User: The target is a BLUF domain protein from Alphaproteobacteria: MHRFVYVSTAKQDLTAQQIADIAGACHRNNRRAGLTGMLVAHQGRFLHILEGDEAAIRRRAEKIQHDPRHGDFKVLQAREIQMRAFLDWVFVHETPAALPLFGGVKVQPLRALLPINSPLRGRDLTVRHLVRDFLASFKQLLAA
The starting nanobody is: EVQLVESGGGLVQAGGSLRLSCVASGIIIRNRLMAWYRQPPGNERDWVATIYLDDIFYADSVKGRFTVSRDNAKNTLYLQMNSLEPEDTATYYCWDFRRAIWGQGTLVTVSS

The predicted pose of the binder on its target:
């Protein structure tokens, strides 16, 4: 069983419909492939966490890398794991109520991820540190 | 203020070796998530390797040939490149995840 963690950047501002379409496609495809994890979308940047079968992860990552709506793909972790950090797949966005999401997509607001002990960061210490560091890369998110 | 400076690039024949350095200032690299990337001429940047805490991850194309290390005393990240191939020709960049900054790059040319 494997985990891939990577970040990417939208090449242009995405509409609410486009973000909802991405979340819906990820939900549908990841569930069919038995993949768990998280997608965080904020200010045109994405943090992707995928756990499951290595071949399934590689196929999903390849399709995502070839999506022309984003680029600047960066791998943060790529390893074999003994235990999942995430039991399901969840989408995290700053204002999920503003998105035209369709049924079945598990979604949480970005503010639910901000506490250092948030259970949304998963059960693996290295993943929790990666989420912390992703959030810290935004100037306004951690400003007092 | 925060700066990454790569060095050690040059011209080398296939099968040769080079060691690249990335000297950091304005940050302490100990335990940080840092990475090496490369940009072949006319192409986008490709992931080479990532180091975070005690873990190091490599792209399949370089695994077994390249080794990442860091010297905390010199605040320097290294990329040891062995068994170089013409396909390794690229500008190599050091990257820091938390600050989202790149170095200026160092050119590696592998001739056949």
Where do they meet?

Model: Every structure and binding effect here is computed, not measured. Numbering is sequential along each chain, with no antibody scheme. The binder's framework and CDR loops cover the target strand from Lys74 to Arg79, while CDR2 and CDR3 also reach the target helix around His129 and Asp133.

User: With that nanobody as the reference, does T50V weaken or strengthen binding?

Model: It sharply weakens predicted binding. Binder Thr50, in CDR2, hydrogen-bonds to the backbone of target Val75 and rests against target Leu76. With valine, no reliable complex emerges. Valine is similar in size but lacks the hydroxyl, so that bond probably matters.

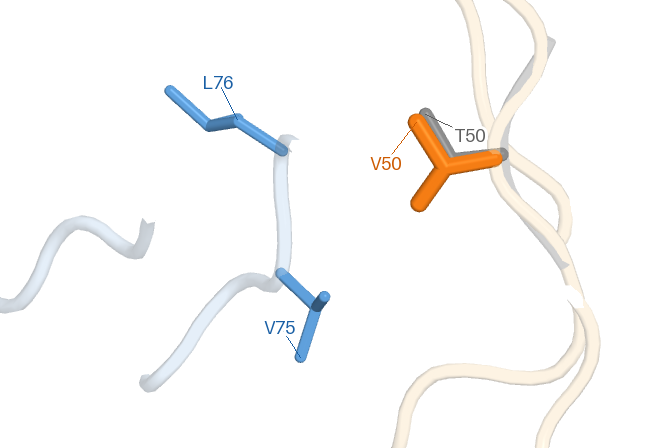
T50V overlaid on the reference pose by target Val75 and Leu76, with the old side chain gray, the new orange and target residues blue. Throughout, dashed lines are the polar contacts of just the one model drawn; only those that persist from model to model count as bonds in the text.

User: Would T50W improve on the reference?

Model: No, it is a large predicted setback, and the binder's placement becomes uncertain. Tryptophan also removes the hydroxyl, and its bulk may crowd the target strand.

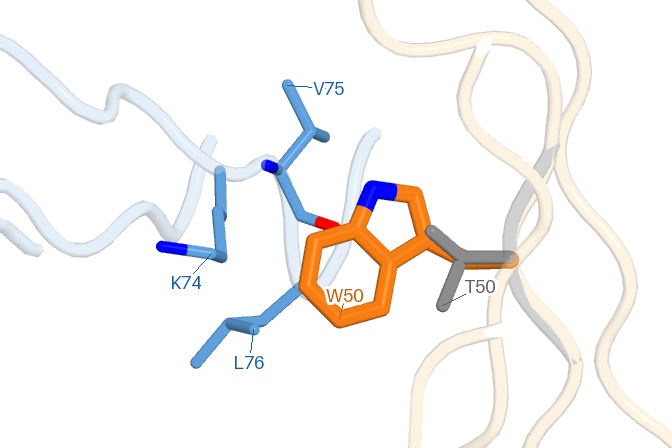
T50W overlaid on the reference pose by target Lys74, Val75 and Leu76.

User: Would the F57Y variant bind less well?

Model: No, it is expected to bind about as well. Either ring at this CDR2 position lies against target Gln77, Ala78 and Arg79. Binder Tyr52 loses its hydrogen bond to target Asp133, with no evident net cost. The reference stays.

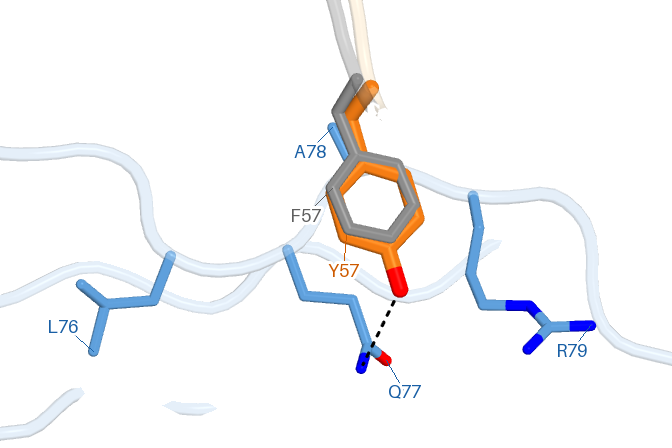
F57Y with target Leu76, Gln77, Ala78 and Arg79.

User: Does D55I bring about stronger binding?

Model: No, modelled binding weakens greatly. Binder Asp55, in CDR2, forms a salt bridge with target Arg79. Isoleucine cannot pair with that charge, which may be why the variant finds no settled position.

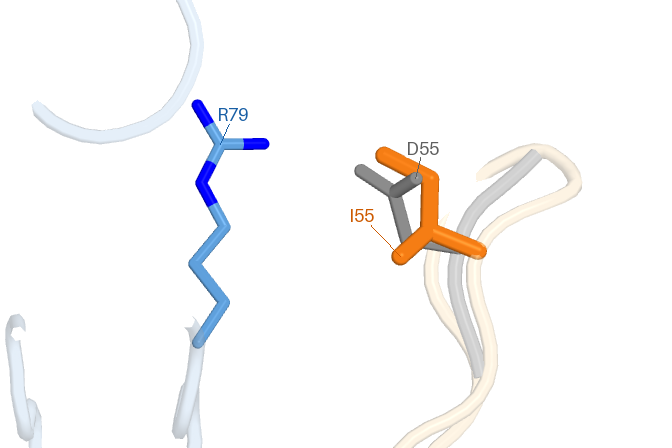
D55I overlaid on the reference pose by target Arg79.

User: Does the D54E variant hold on more tightly?

Model: Seemingly yes: predicted binding improves, and this becomes the reference. The swap lengthens a CDR2 side chain while keeping its charge. Neither residue makes lasting contact with the target, so the contacts don't explain the gain.

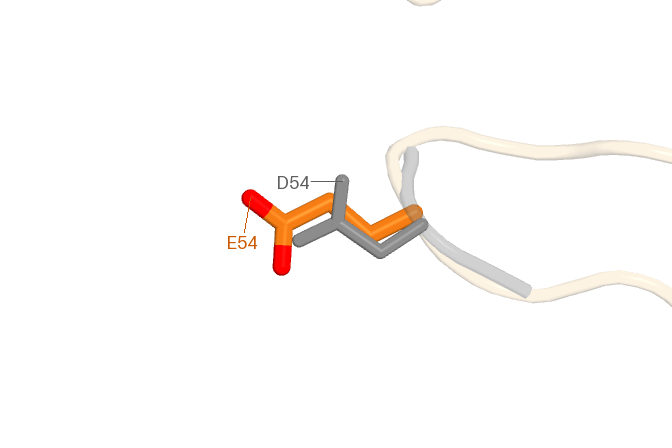
D54E, with no target residue near enough to draw.

User: Does L33V weaken or strengthen binding?

Model: It weakens computed binding considerably. Binder Leu33, in CDR1, makes a hydrophobic contact with target Leu76. Valine gives no dependable binding mode, perhaps because its shorter, branched shape fits that spot poorly.

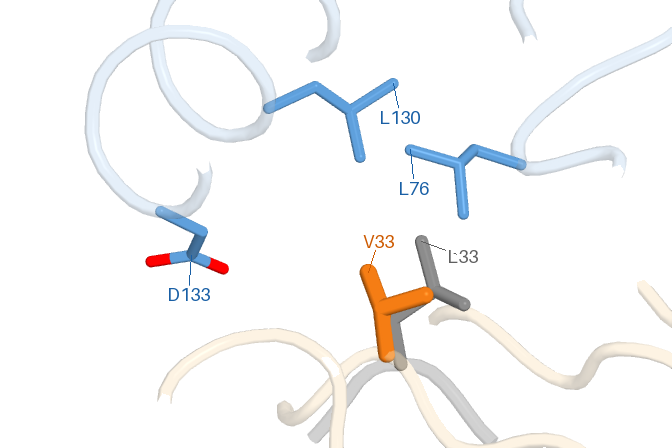
L33V with target Leu76, Leu130 and Asp133.

User: Would moving to the R98L variant be an improvement?

Model: No, the prediction is a major setback. Binder Arg98, in CDR3, only grazes target Asp133, Ala136 and Ser137, yet leucine leaves the complex poorly defined. A positive charge near that aspartate may help, though such faint contacts don't establish it.

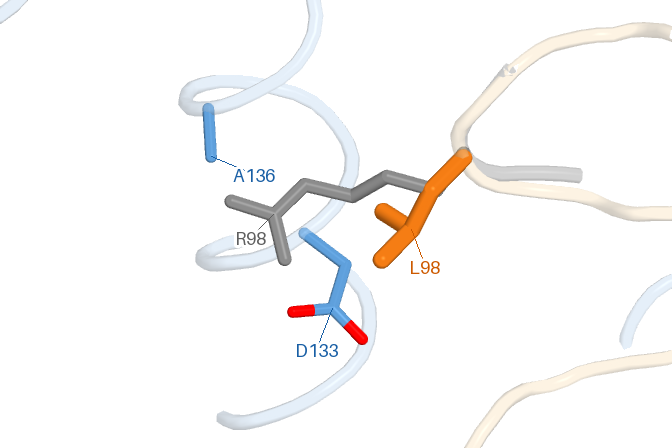
R98L overlaid on the reference pose by target Asp133 and Ala136.

User: Would Y52F bind less well than the reference?

Model: Yes, far less well in the prediction. In the reference, binder Tyr52 of CDR2 sits against target His129 and Leu130 and hydrogen-bonds to the target's Asp133 and His129 backbone. Phenylalanine keeps the ring but yields no trustworthy placement. The hydroxyl seems important, although F57Y suggests the bond to the aspartate is not the whole reason.

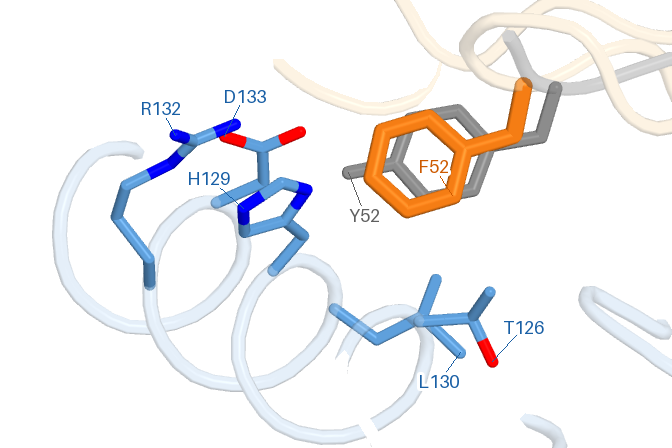
Y52F with target Thr126, His129, Leu130, Arg132 and Asp133.

User: Does R32H produce stronger binding?

Model: No, predicted binding falls steeply, and the docking becomes uncertain. Binder Arg32, in CDR1, has no persistent target contact, so the interface offers no direct explanation.

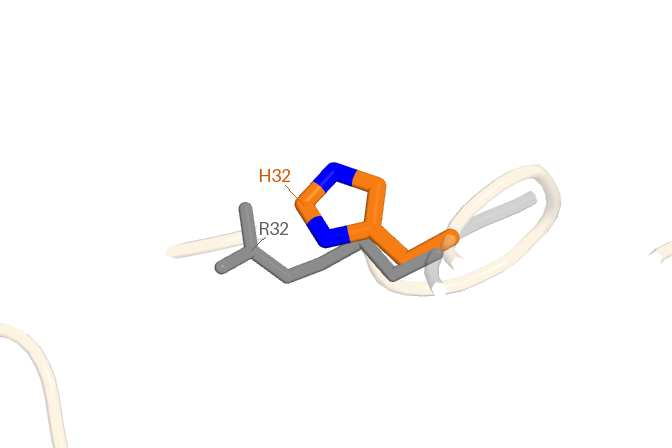
R32H, with no target residue near enough to draw.

User: Does the L33M variant grip the target more tightly?

Model: Seemingly not; its modelled grip loosens greatly, leaving no clear bound arrangement. Methionine is hydrophobic too, but longer and more flexible. Together with L33V, this suggests that leucine's particular shape suits target Leu76.

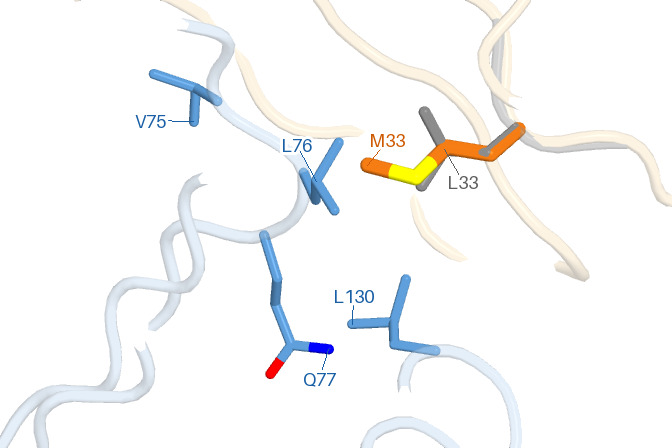
L33M overlaid on the reference pose by target Val75, Leu76, Gln77 and Leu130.

User: Does L53Y weaken or strengthen binding?

Model: It greatly strengthens predicted binding. Binder Leu53, in CDR2, merely brushes target His129. Tyrosine lies against that histidine and hydrogen-bonds to target Arg132, so a ring with a polar tip plausibly suits this polar stretch of helix. The reference now carries D54E+L53Y.

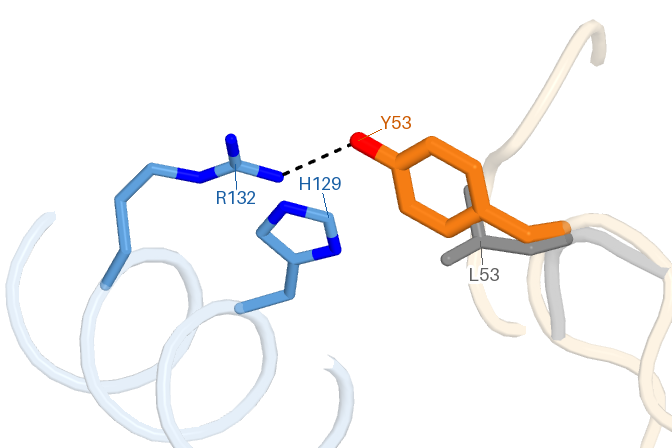
L53Y with target His129 and Arg132.

User: Would adding R98S improve the design?

Model: No, it is a severe computed setback, with no convincing complex. Arginine's light touch on target Asp133, Ala136 and Ser137 hardly accounts for that. Since small, polar serine fails as hydrophobic leucine does, arginine's charge or reach may be what counts.

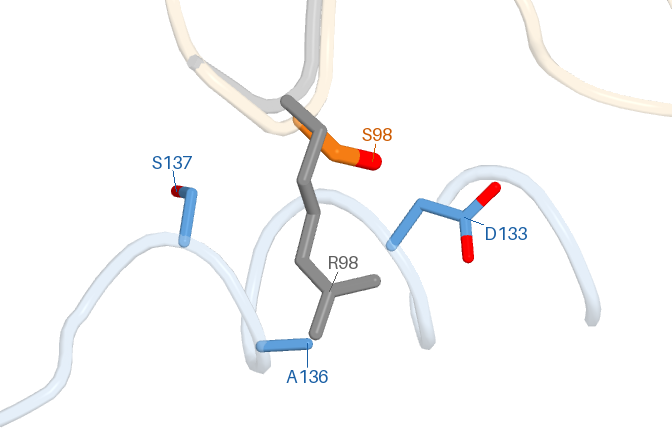
R98S with target Asp133, Ala136 and Ser137.

User: Would the F57S variant bind less well?

Model: No, it is predicted to bind better. Serine gives up the ring's contact with target Arg79, stays against target Gln77 and Ala78, and hydrogen-bonds to that alanine's backbone. Binder Asp55 also gains a hydrogen bond to target Gln77 and close contact with target Arg79. Removing the ring may let CDR2 sit more snugly along the strand. The reference becomes D54E+L53Y+F57S.

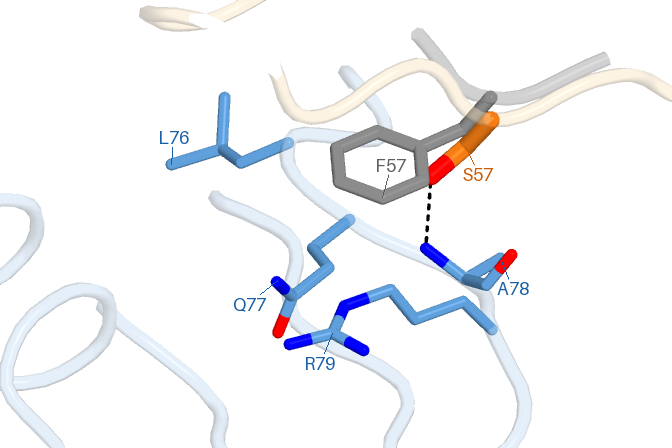
F57S with target Leu76, Gln77, Ala78 and Arg79.

User: Does L33Y bring about stronger binding than that?

Model: No, modelled binding weakens sharply. Tyrosine keeps the contact with target Leu76, adds a hydrogen bond to its backbone and reaches target Leu130. However, binder Tyr52 loses its hydrogen bond to the backbone of target Leu130. The larger ring may disturb the neighboring fit, again pointing to leucine's shape.

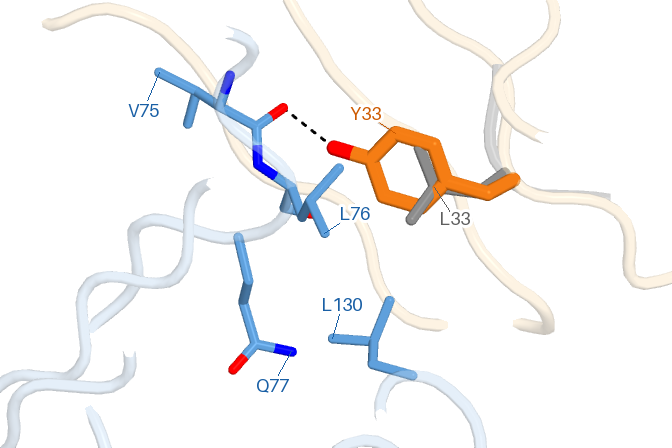
L33Y with target Val75, Leu76, Gln77 and Leu130.

User: Does the I28R variant hold on more tightly?

Model: Seemingly not; its predicted grip stays similar. Neither isoleucine nor arginine at this CDR1 position consistently touches the target, which may be why the added charge is tolerated. The swap is not kept.

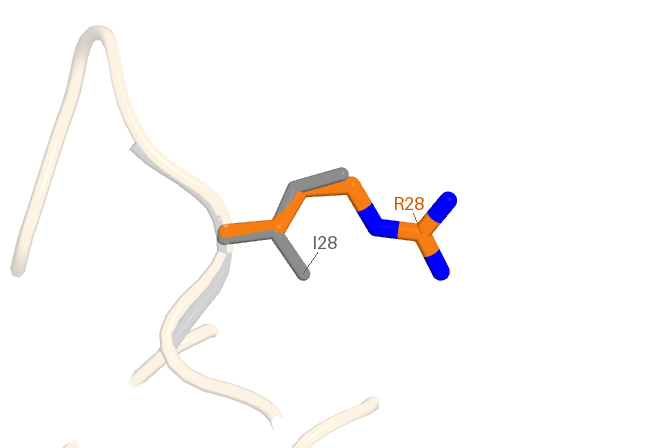
I28R, with no target residue near enough to draw.

User: Does I29V weaken or strengthen binding?

Model: Neither; computed binding is steady. This CDR1 position has no lasting target contact before or after the shortening. Binder Arg98 settles against target Ser137 without apparent benefit, and the reference is unchanged.

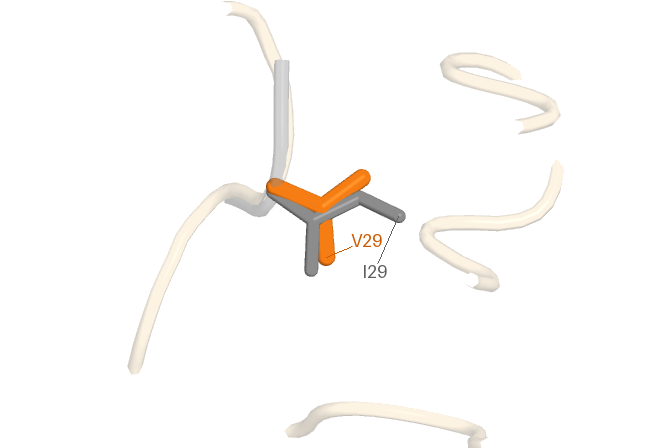
I29V, with no target residue near enough to draw.

User: Would the T50E variant be an improvement on the reference?

Model: No, it is a large predicted setback, and the binder cannot be placed reliably. Glutamate brings extra length and a negative charge to where threonine meets the target's Val75 backbone and Leu76. Like valine and tryptophan, it probably cannot stand in for a compact hydroxyl donor.

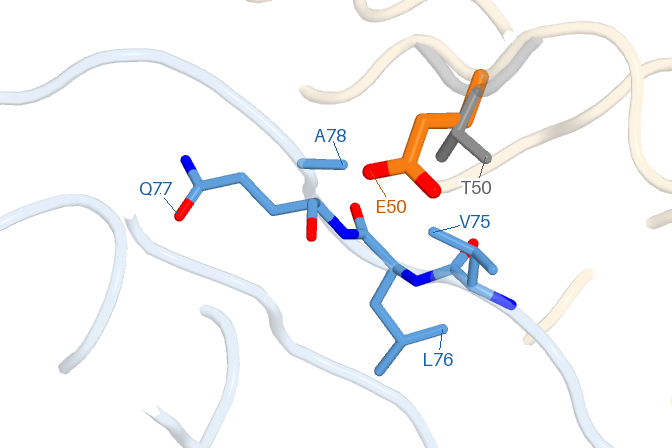
T50E overlaid on the reference pose by target Val75, Leu76, Gln77 and Ala78.

User: Which design comes out best overall?

Model: The D54E+L53Y+F57S variant, which has a confidently modelled interface and is predicted to bind far better than the start. Its sequence is: EVQLVESGGGLVQAGGSLRLSCVASGIIIRNRLMAWYRQPPGNERDWVATIYYEDISYADSVKGRFTVSRDNAKNTLYLQMNSLEPEDTATYYCWDFRRAIWGQGTLVTVSS

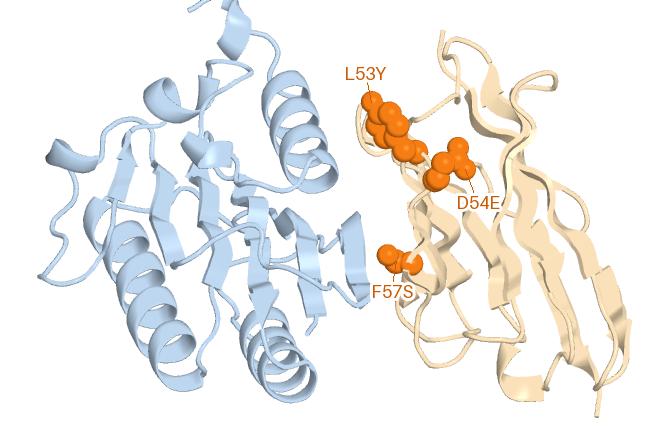
The whole final complex, with the target pale blue, the binder pale orange and the side chains of D54E+L53Y+F57S as orange spheres.

User: What does this target want from a binder?

Model: Along the target strand, the predictions favor backbone hydrogen bonds amid hydrophobic packing. The binder's hydroxyl-bearing Tyr37 and Thr50 bond to target Val75, and its small Ser57 to target Ala78. Binder Leu33, Trp95 and Phe97 gather around target Leu76, with binder Trp47 and Trp102 covering more of the strand. Acidic binder residues Asp55 and Asp60 pair with target Arg79 and Arg58 respectively. Several of these roles rest on the modelled structure alone, since no swap probes them.

At the helix, the predictions favor tyrosines at binder positions 52 and 53, whose rings meet target His129 and whose polar tips reach target Asp133 and Arg132. They also favor binder Glu54, Arg32 and Arg98, for reasons the contacts leave open, while positions 28 and 29 tolerate the swaps tried.

They argue against reshaping binder Leu33, removing the hydroxyl at 50 or 52, or making position 55 hydrophobic. They also caution against assuming that extra contacts help, or that a residue with few contacts is free to change.